The target was an acyl carrier protein from Bacillaceae, a member of the family of small proteins that carry growing acyl chains between enzymes. The site combined a helical face, where hydrophobic side chains lay among charged ones, with a neighbouring stretch of loop. The binder was a 121-residue nanobody.

Target sequence: MINQEKKDHILSLIAEIADIQKDDIKDESTFEEIGMDSLMALELAVRIEREFEVFIQEEELMNLRKVEDVFLFVEQGGFID

Starting nanobody: QVQLVESGGGLVQAGGSLRLSCAASGFTFSEAPMHWYRQAPGKEREWVAAITARTGKTHYADSVKGRFTISRDNAKNTVYLQMNSLKPEDTAVYYCNVMAIDLDGEPGSYWGQGTQVTVSA

Here is the predicted structure of the unmutated complex.
């Protein structure tokens, strides 16, 4: 389980990139539901790699579809099996 | 514009070594993790190795672990792939890759043109 500080940081990044309120984001929210297009998802990936020192392979980026996928990815140190 | 230029490929006999370089420009290199991928004829492109920017943490595909070493030189904006104990199965075009925000503030995933590595039996 990702700690609350990292979870909160990730939520803040998503809110900033998608220009929405952090309180409107739920763990189960899909990127489609919160208006996250492919360019925004790529920006998020750049920020996540840099700020959490993790690696996101191109195939893994395509598999990130909801907020909790990002939490799991960061918790695992960058690779989702 | 973000540019990645691979070099150092060539023809080598099995058991040999090669060192690949990827020269980078158009983004803040010191903040970006760097990746190597490869693509063999008739196969999908596969991830090979990555290195983080700040801590230098590395990770490798199982097929190359123990034989390949990724490194970076931030003063030269260059990432390297040292390939030892090469096998014919390592024959591929090797690409470096970065996901970065360019100097105009736009995010992107960028690839070089690739460098051919051919390992003969």
């Amino acid at each position: 389980m990702i700690n609350q500080e990292k979870k909160d940081h990730i939520l803040s990044l998503i809110a900033e990139i998608a220009d929405i309120q952090k309180d409107d984001i739920k763990d189960e929210s899909t990127f489609e539901e919160i208006g996250m297009d492919s360019l925004m998802a790529l920006e998020l990936a750049v920020r996540i790699e840099r700020e959490f020192e993790v690696f996101i392979q191109e195939e893994e980026l395509m598999n990130l579809r909801k907020v909790e996928d990002v939490f799991l990815f960061v918790e695992q140190g960058g690779f989702i099996d | 514009q973000v540019q990645l230029v691979e070099s150092g490929g060539g023809l080598v006999q099995a058991g040999g070594s090669l060192r690949l370089s990827c020269a980078a420009s158009g983004f803040t290199f010191s903040e970006a993790p760097m990746h190597w991928y490869r693509q063999a004829p008739g196969k999908e492109r596969e991830w090979v190795a990555a290195i983080t920017a700040r801590t230098g943490k590395t990770h490798y595909a199982d097929s190359v672990k123990g034989r390949f070493t990724i490194s970076r030189d931030n003063a030269k904006n260059t990432v390297y792939l040292q390939m030892n104990s090469l096998k014919p199965e390592d024959t591929a075009v090797y690409y470096c890759n970065v996901m970065a925000i360019d100097l105009d503030g736009e995010p992107g995933s960028y690839w070089g043109q690739g460098t051919q590595v051919t390992v003969s039996a």

Residues are numbered sequentially along each chain, not by an antibody scheme. All the structures and outcomes described here were computed, by modelling each complex and assessing its interface, and none was measured.

In the starting model, the nanobody's CDR3 lay across the target's helical residues L39, L42, E43, A45 and V46. CDR1 faced the target's E49 and R50, CDR2 met its loop at E53 and F55, and framework side chains reached its Q57, E58 and F79. Each trial made one edit to the working design, the best nanobody so far.

The first trial, P33K in CDR1, ranked far lower. The proline had rested against the target's E49, and with lysine there the complex could no longer be modelled with confidence. A positive charge beside a glutamate looks attractive, but the long side chain may simply have had no room. Without a reliable structure, that remained a guess.

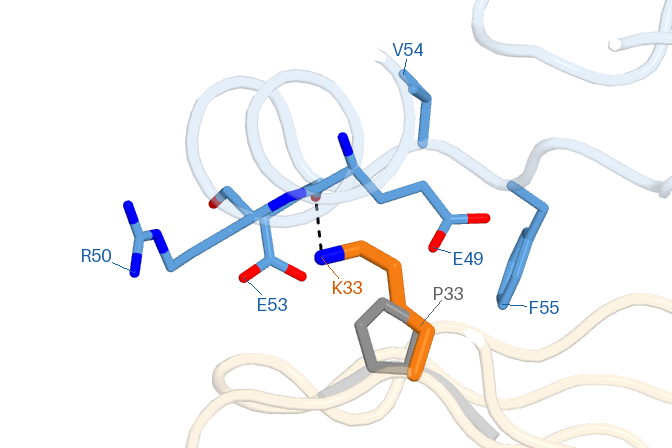
P33K is shown with the old side chain in gray, the new one in orange, and target residues E49, R50, E53, V54 and F55 in blue. Throughout, dashed lines are the polar contacts of just the one model drawn; some don't hold up in repeat predictions, and the text doesn't count them.

P107R, in CDR3, ranked lower than the working design. Proline had touched the target's L39, L42 and E43. Arginine kept contact with L39 and E43, adding a hydrogen bond to the L39 backbone and a salt bridge to E43, but it left L42. The new polar bonds apparently did not make up for losing that hydrophobic contact, or the stiffness proline gives a loop.

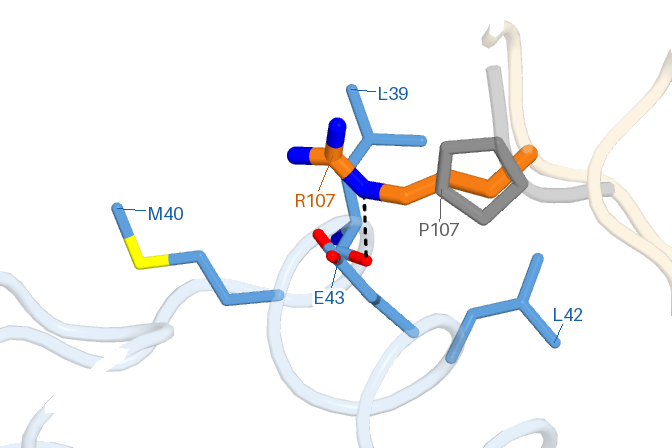
P107R is shown with the target's L39, M40, L42 and E43.

With P33A, the nanobody ranked higher. Alanine still lay against the target's E49, while the binder's W47 gained contact with the target's F55 and its T55 with the target's E53. Taken with the lysine result, this suggested a tight spot where a small side chain let the surrounding surfaces settle together. P33A entered the working design.

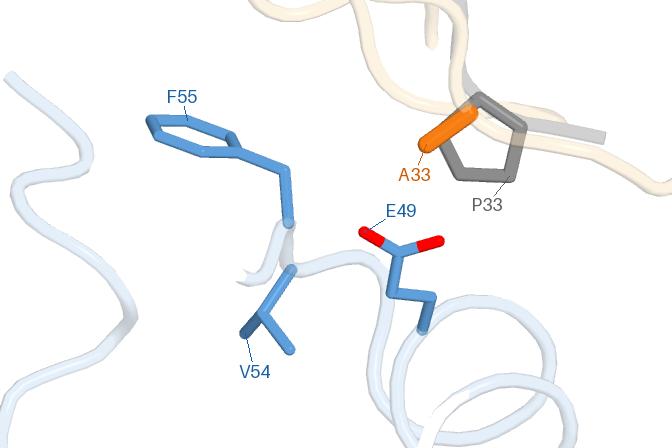
P33A is shown beside the target's E49, V54 and F55.

E31D, in CDR1, left the ranking about the same. Glutamate had lain against the target's R50 and formed a salt bridge with it, and the shorter aspartate did both as well. The working design kept its glutamate.

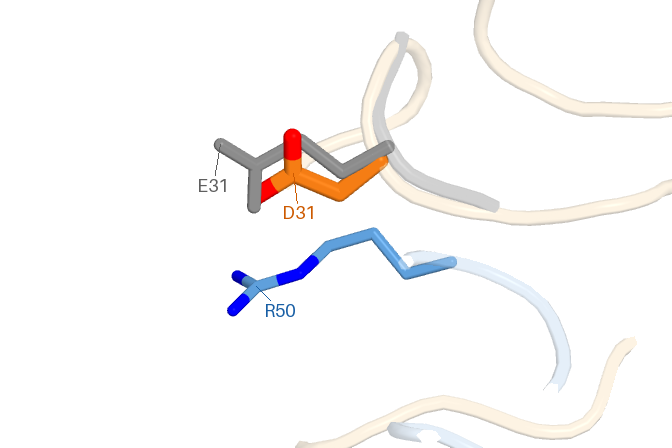
E31D is shown with the target's R50.

The next trial, G108E in CDR3, ranked lower. Both glycine and glutamate only grazed the target's L42, so the contacts did not explain the drop. Possibly the loop needed glycine's backbone freedom, or another negative charge was unwelcome near an acidic target.

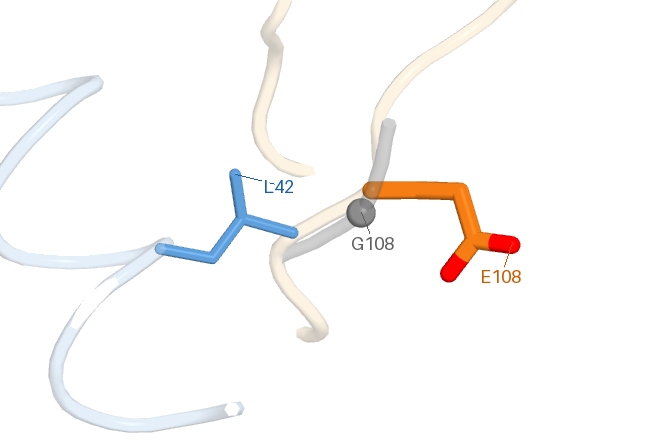
G108E is shown with the target's L42.

E31G made no real difference to the ranking. Removing the side chain gave up the salt bridge and left only a faint contact with the target's R50. That ion pair therefore seemed to contribute little, as is common where water can compete for the charges. The edit was not kept.

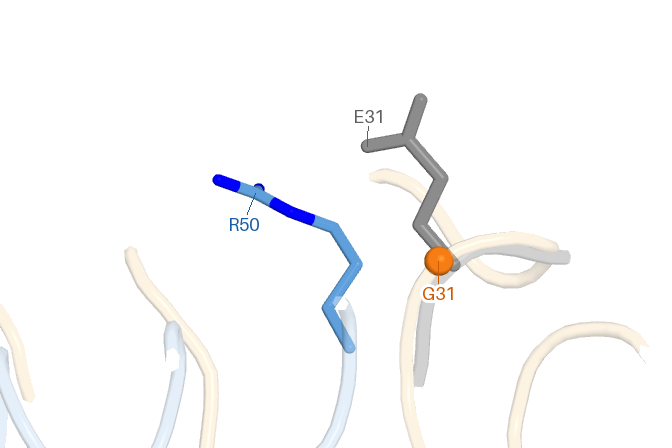
E31G is shown beside the target's R50.

E106D, in CDR3, also ranked about level with the working design. Glutamate had just brushed the target's L39, and aspartate made no lasting contact with the target. There was evidently little to lose here, and the glutamate stayed.

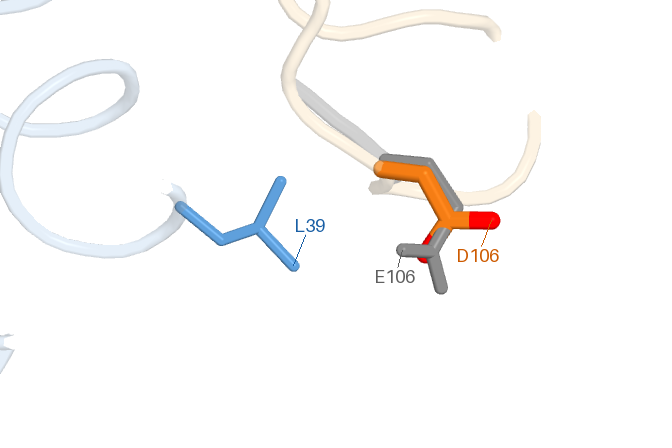
E106D is shown with the target's L39.

A100L, in the same loop, ranked lower. Leucine made no more than the glancing contact that alanine had with the target's V46, but its neighbours changed. The binder's I101 gained the target's E43, while its E31, A33 and M99 lost their packing against R50, E49 and A45, respectively. The extra bulk probably displaced the surrounding loops without finding a pocket of its own.

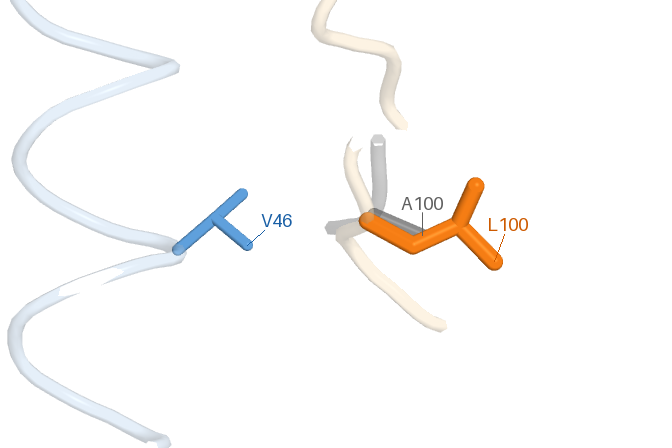
A100L is shown with the target's V46.

Next came H35F, in CDR1, which ranked lower. Histidine had hydrogen-bonded to the target's E49 and leaned on F55. Phenylalanine reached F55, I56 and Q57 but could not make that bond, and the binder's A33 also lost touch with E49. Around the target's E58, the hydrogen bond from Y37 and the salt bridge from R45 gave way to hydrogen bonds from S109 and W111. Broader packing did not appear to compensate for the missing bond to E49 and this rearrangement.

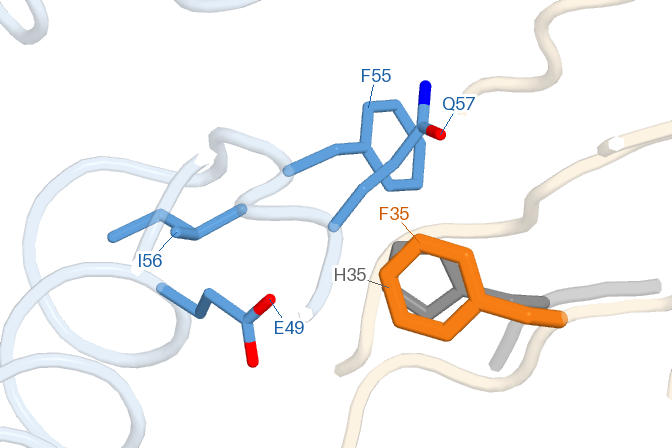
H35F is shown among the target's E49, F55, I56 and Q57.

The ranking was essentially unchanged by K57D, in CDR2. Neither lysine nor aspartate held a consistent contact with the target, which probably explains why even a reversal of charge mattered so little. Lysine was retained.

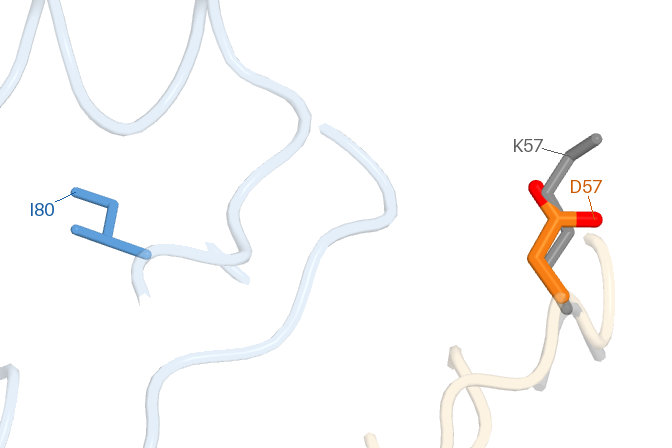
K57D is shown with the target's I80.

H59D, also in CDR2, ranked higher. Aspartate lay against the target's F55, as histidine had. Elsewhere, the binder's Y37 gained packing against the target's E58, while W47 lost contact with F55 and R54 lost a hydrogen bond to the backbone of the target's R50. These mixed changes offered no clear explanation, and no new bond involved the aspartate's charge. The working design now carried P33A and H59D.

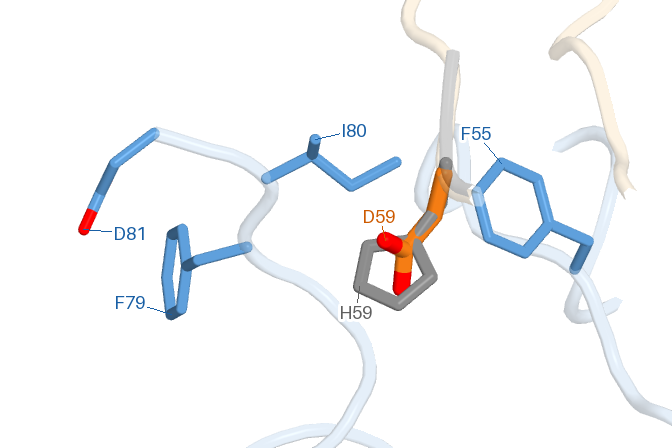
H59D is shown with the target's F55, F79, I80 and D81.

R54N, in CDR2, ranked about the same. Asparagine preserved both the packing against the target's E53 and the hydrogen bond that this position's backbone made to it, and added a side-chain hydrogen bond. The binder's W47 picked up the target's F79, while P107 lost L39. The exchange brought no net benefit and was not carried forward.

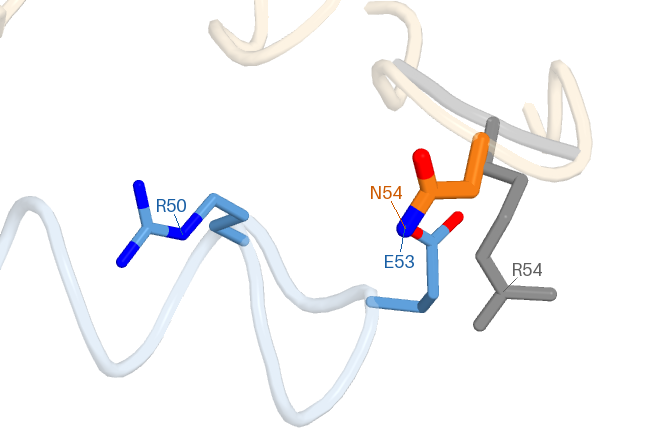
R54N is shown with the target's R50 and E53.

I101Y, in CDR3, moved the design higher in the ranking. Isoleucine had touched only the target's V46. Tyrosine kept that contact, extended along the helix to E43 and R47, and hydrogen-bonded to E43, although the binder's P107 lost contact with L39. A ring tipped with a hydroxyl plausibly suited this surface, since it could cover both the valine and the aliphatic stems of the charged residues while still offering a polar partner. I101Y joined the working design.

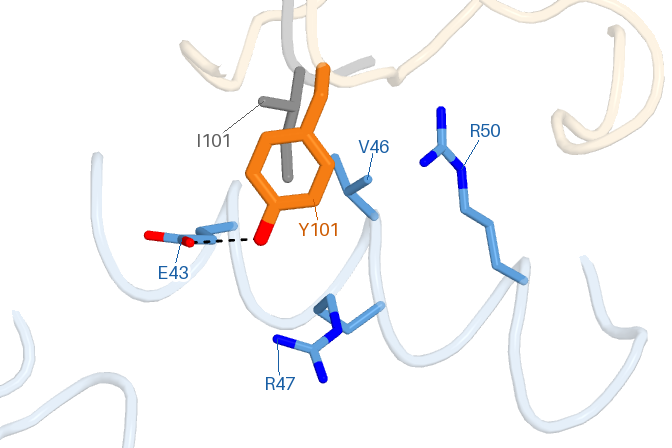
I101Y is shown with the target's E43, V46, R47 and R50.

H35I ranked far lower. Isoleucine kept the contact with the target's F55 but, like phenylalanine, lost the hydrogen bond to E49, and it gained no other contacts. Both substitutions pointed to the same inference, that the target's glutamate needed a polar partner when the nanobody covered it.

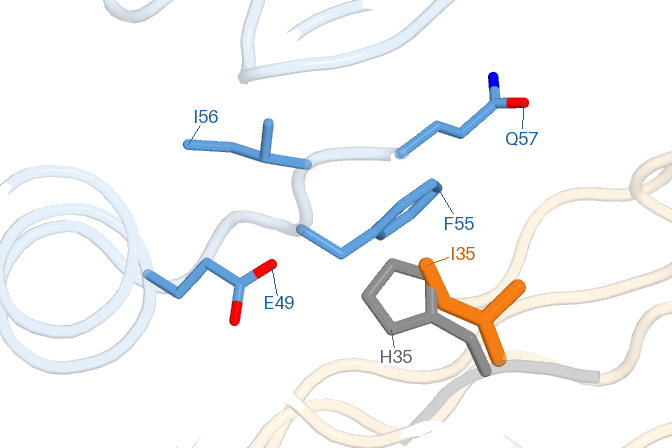
H35I is shown among the target's E49, F55, I56 and Q57.

With E31L, the ranking held about steady. Leucine lay against the target's R50 without a salt bridge. As acidic, hydrophobic and absent side chains had all fared alike, this position appeared tolerant, and glutamate remained.

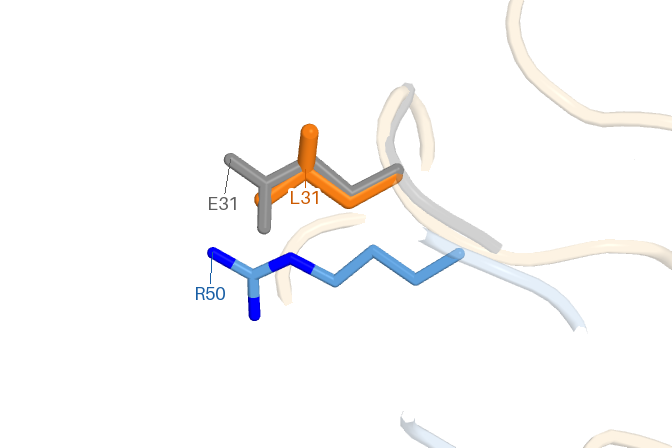
E31L is shown with the target's R50.

R54L ranked about level with the working design. Arginine had a salt bridge to the target's E53 in this background, and leucine gave it up while keeping the packing and the backbone hydrogen bond. The binder's A53 added a bond from its own backbone to the same glutamate. As with asparagine, the backbone interaction seemed to matter more than the identity of the side chain, and the edit was not adopted.

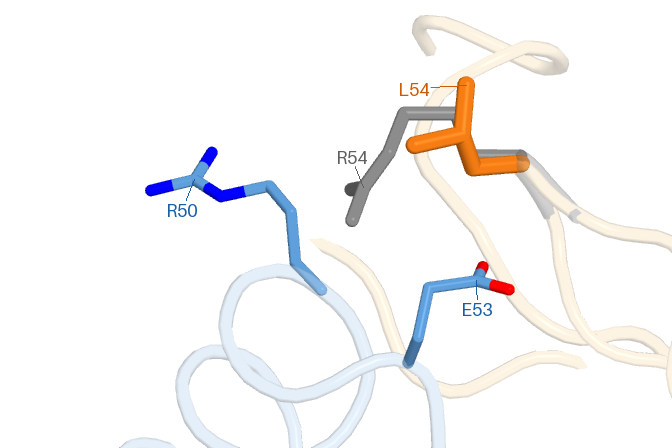
R54L is shown with the target's R50 and E53.

The best design overall carried P33A, H59D and I101Y. It ranked far higher than the starting nanobody, and its interface was predicted with confidence.

Final nanobody: QVQLVESGGGLVQAGGSLRLSCAASGFTFSEAAMHWYRQAPGKEREWVAAITARTGKTDYADSVKGRFTISRDNAKNTVYLQMNSLKPEDTAVYYCNVMAYDLDGEPGSYWGQGTQVTVSA

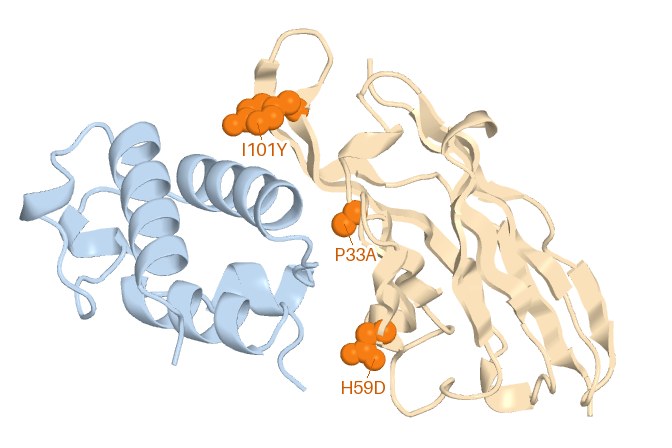
The whole final complex is shown with the target in pale blue, the binder in pale orange, and the side chains that differ from the start as orange spheres.

Against this target, the predictions favored a close fit around E49, with a small alanine at binder position 33 and a hydrogen-bonding histidine at 35. On the helix, they favored tyrosine at 101, spanning the target's E43, V46 and R47, and proline over arginine at 107. Beside the target's F55 and F79, aspartate was preferred to histidine at 59, for reasons that remained unclear.

Other modelled contacts were never tested by an edit. The binder's M99 covered the target's L42, A45 and I56, its T52 and T55 hydrogen-bonded to E53, and its framework residues Y37 and R45 held E58. Binder positions 31, 54, 57 and 106 tolerated the substitutions tried. The predictions argued against lysine at 33, a purely hydrophobic side chain at 35, added bulk at 100 and glutamate in place of glycine at 108. They also gave little reason to chase salt bridges, since adding one at 107 did not help and removing those at 31 and 54 cost little.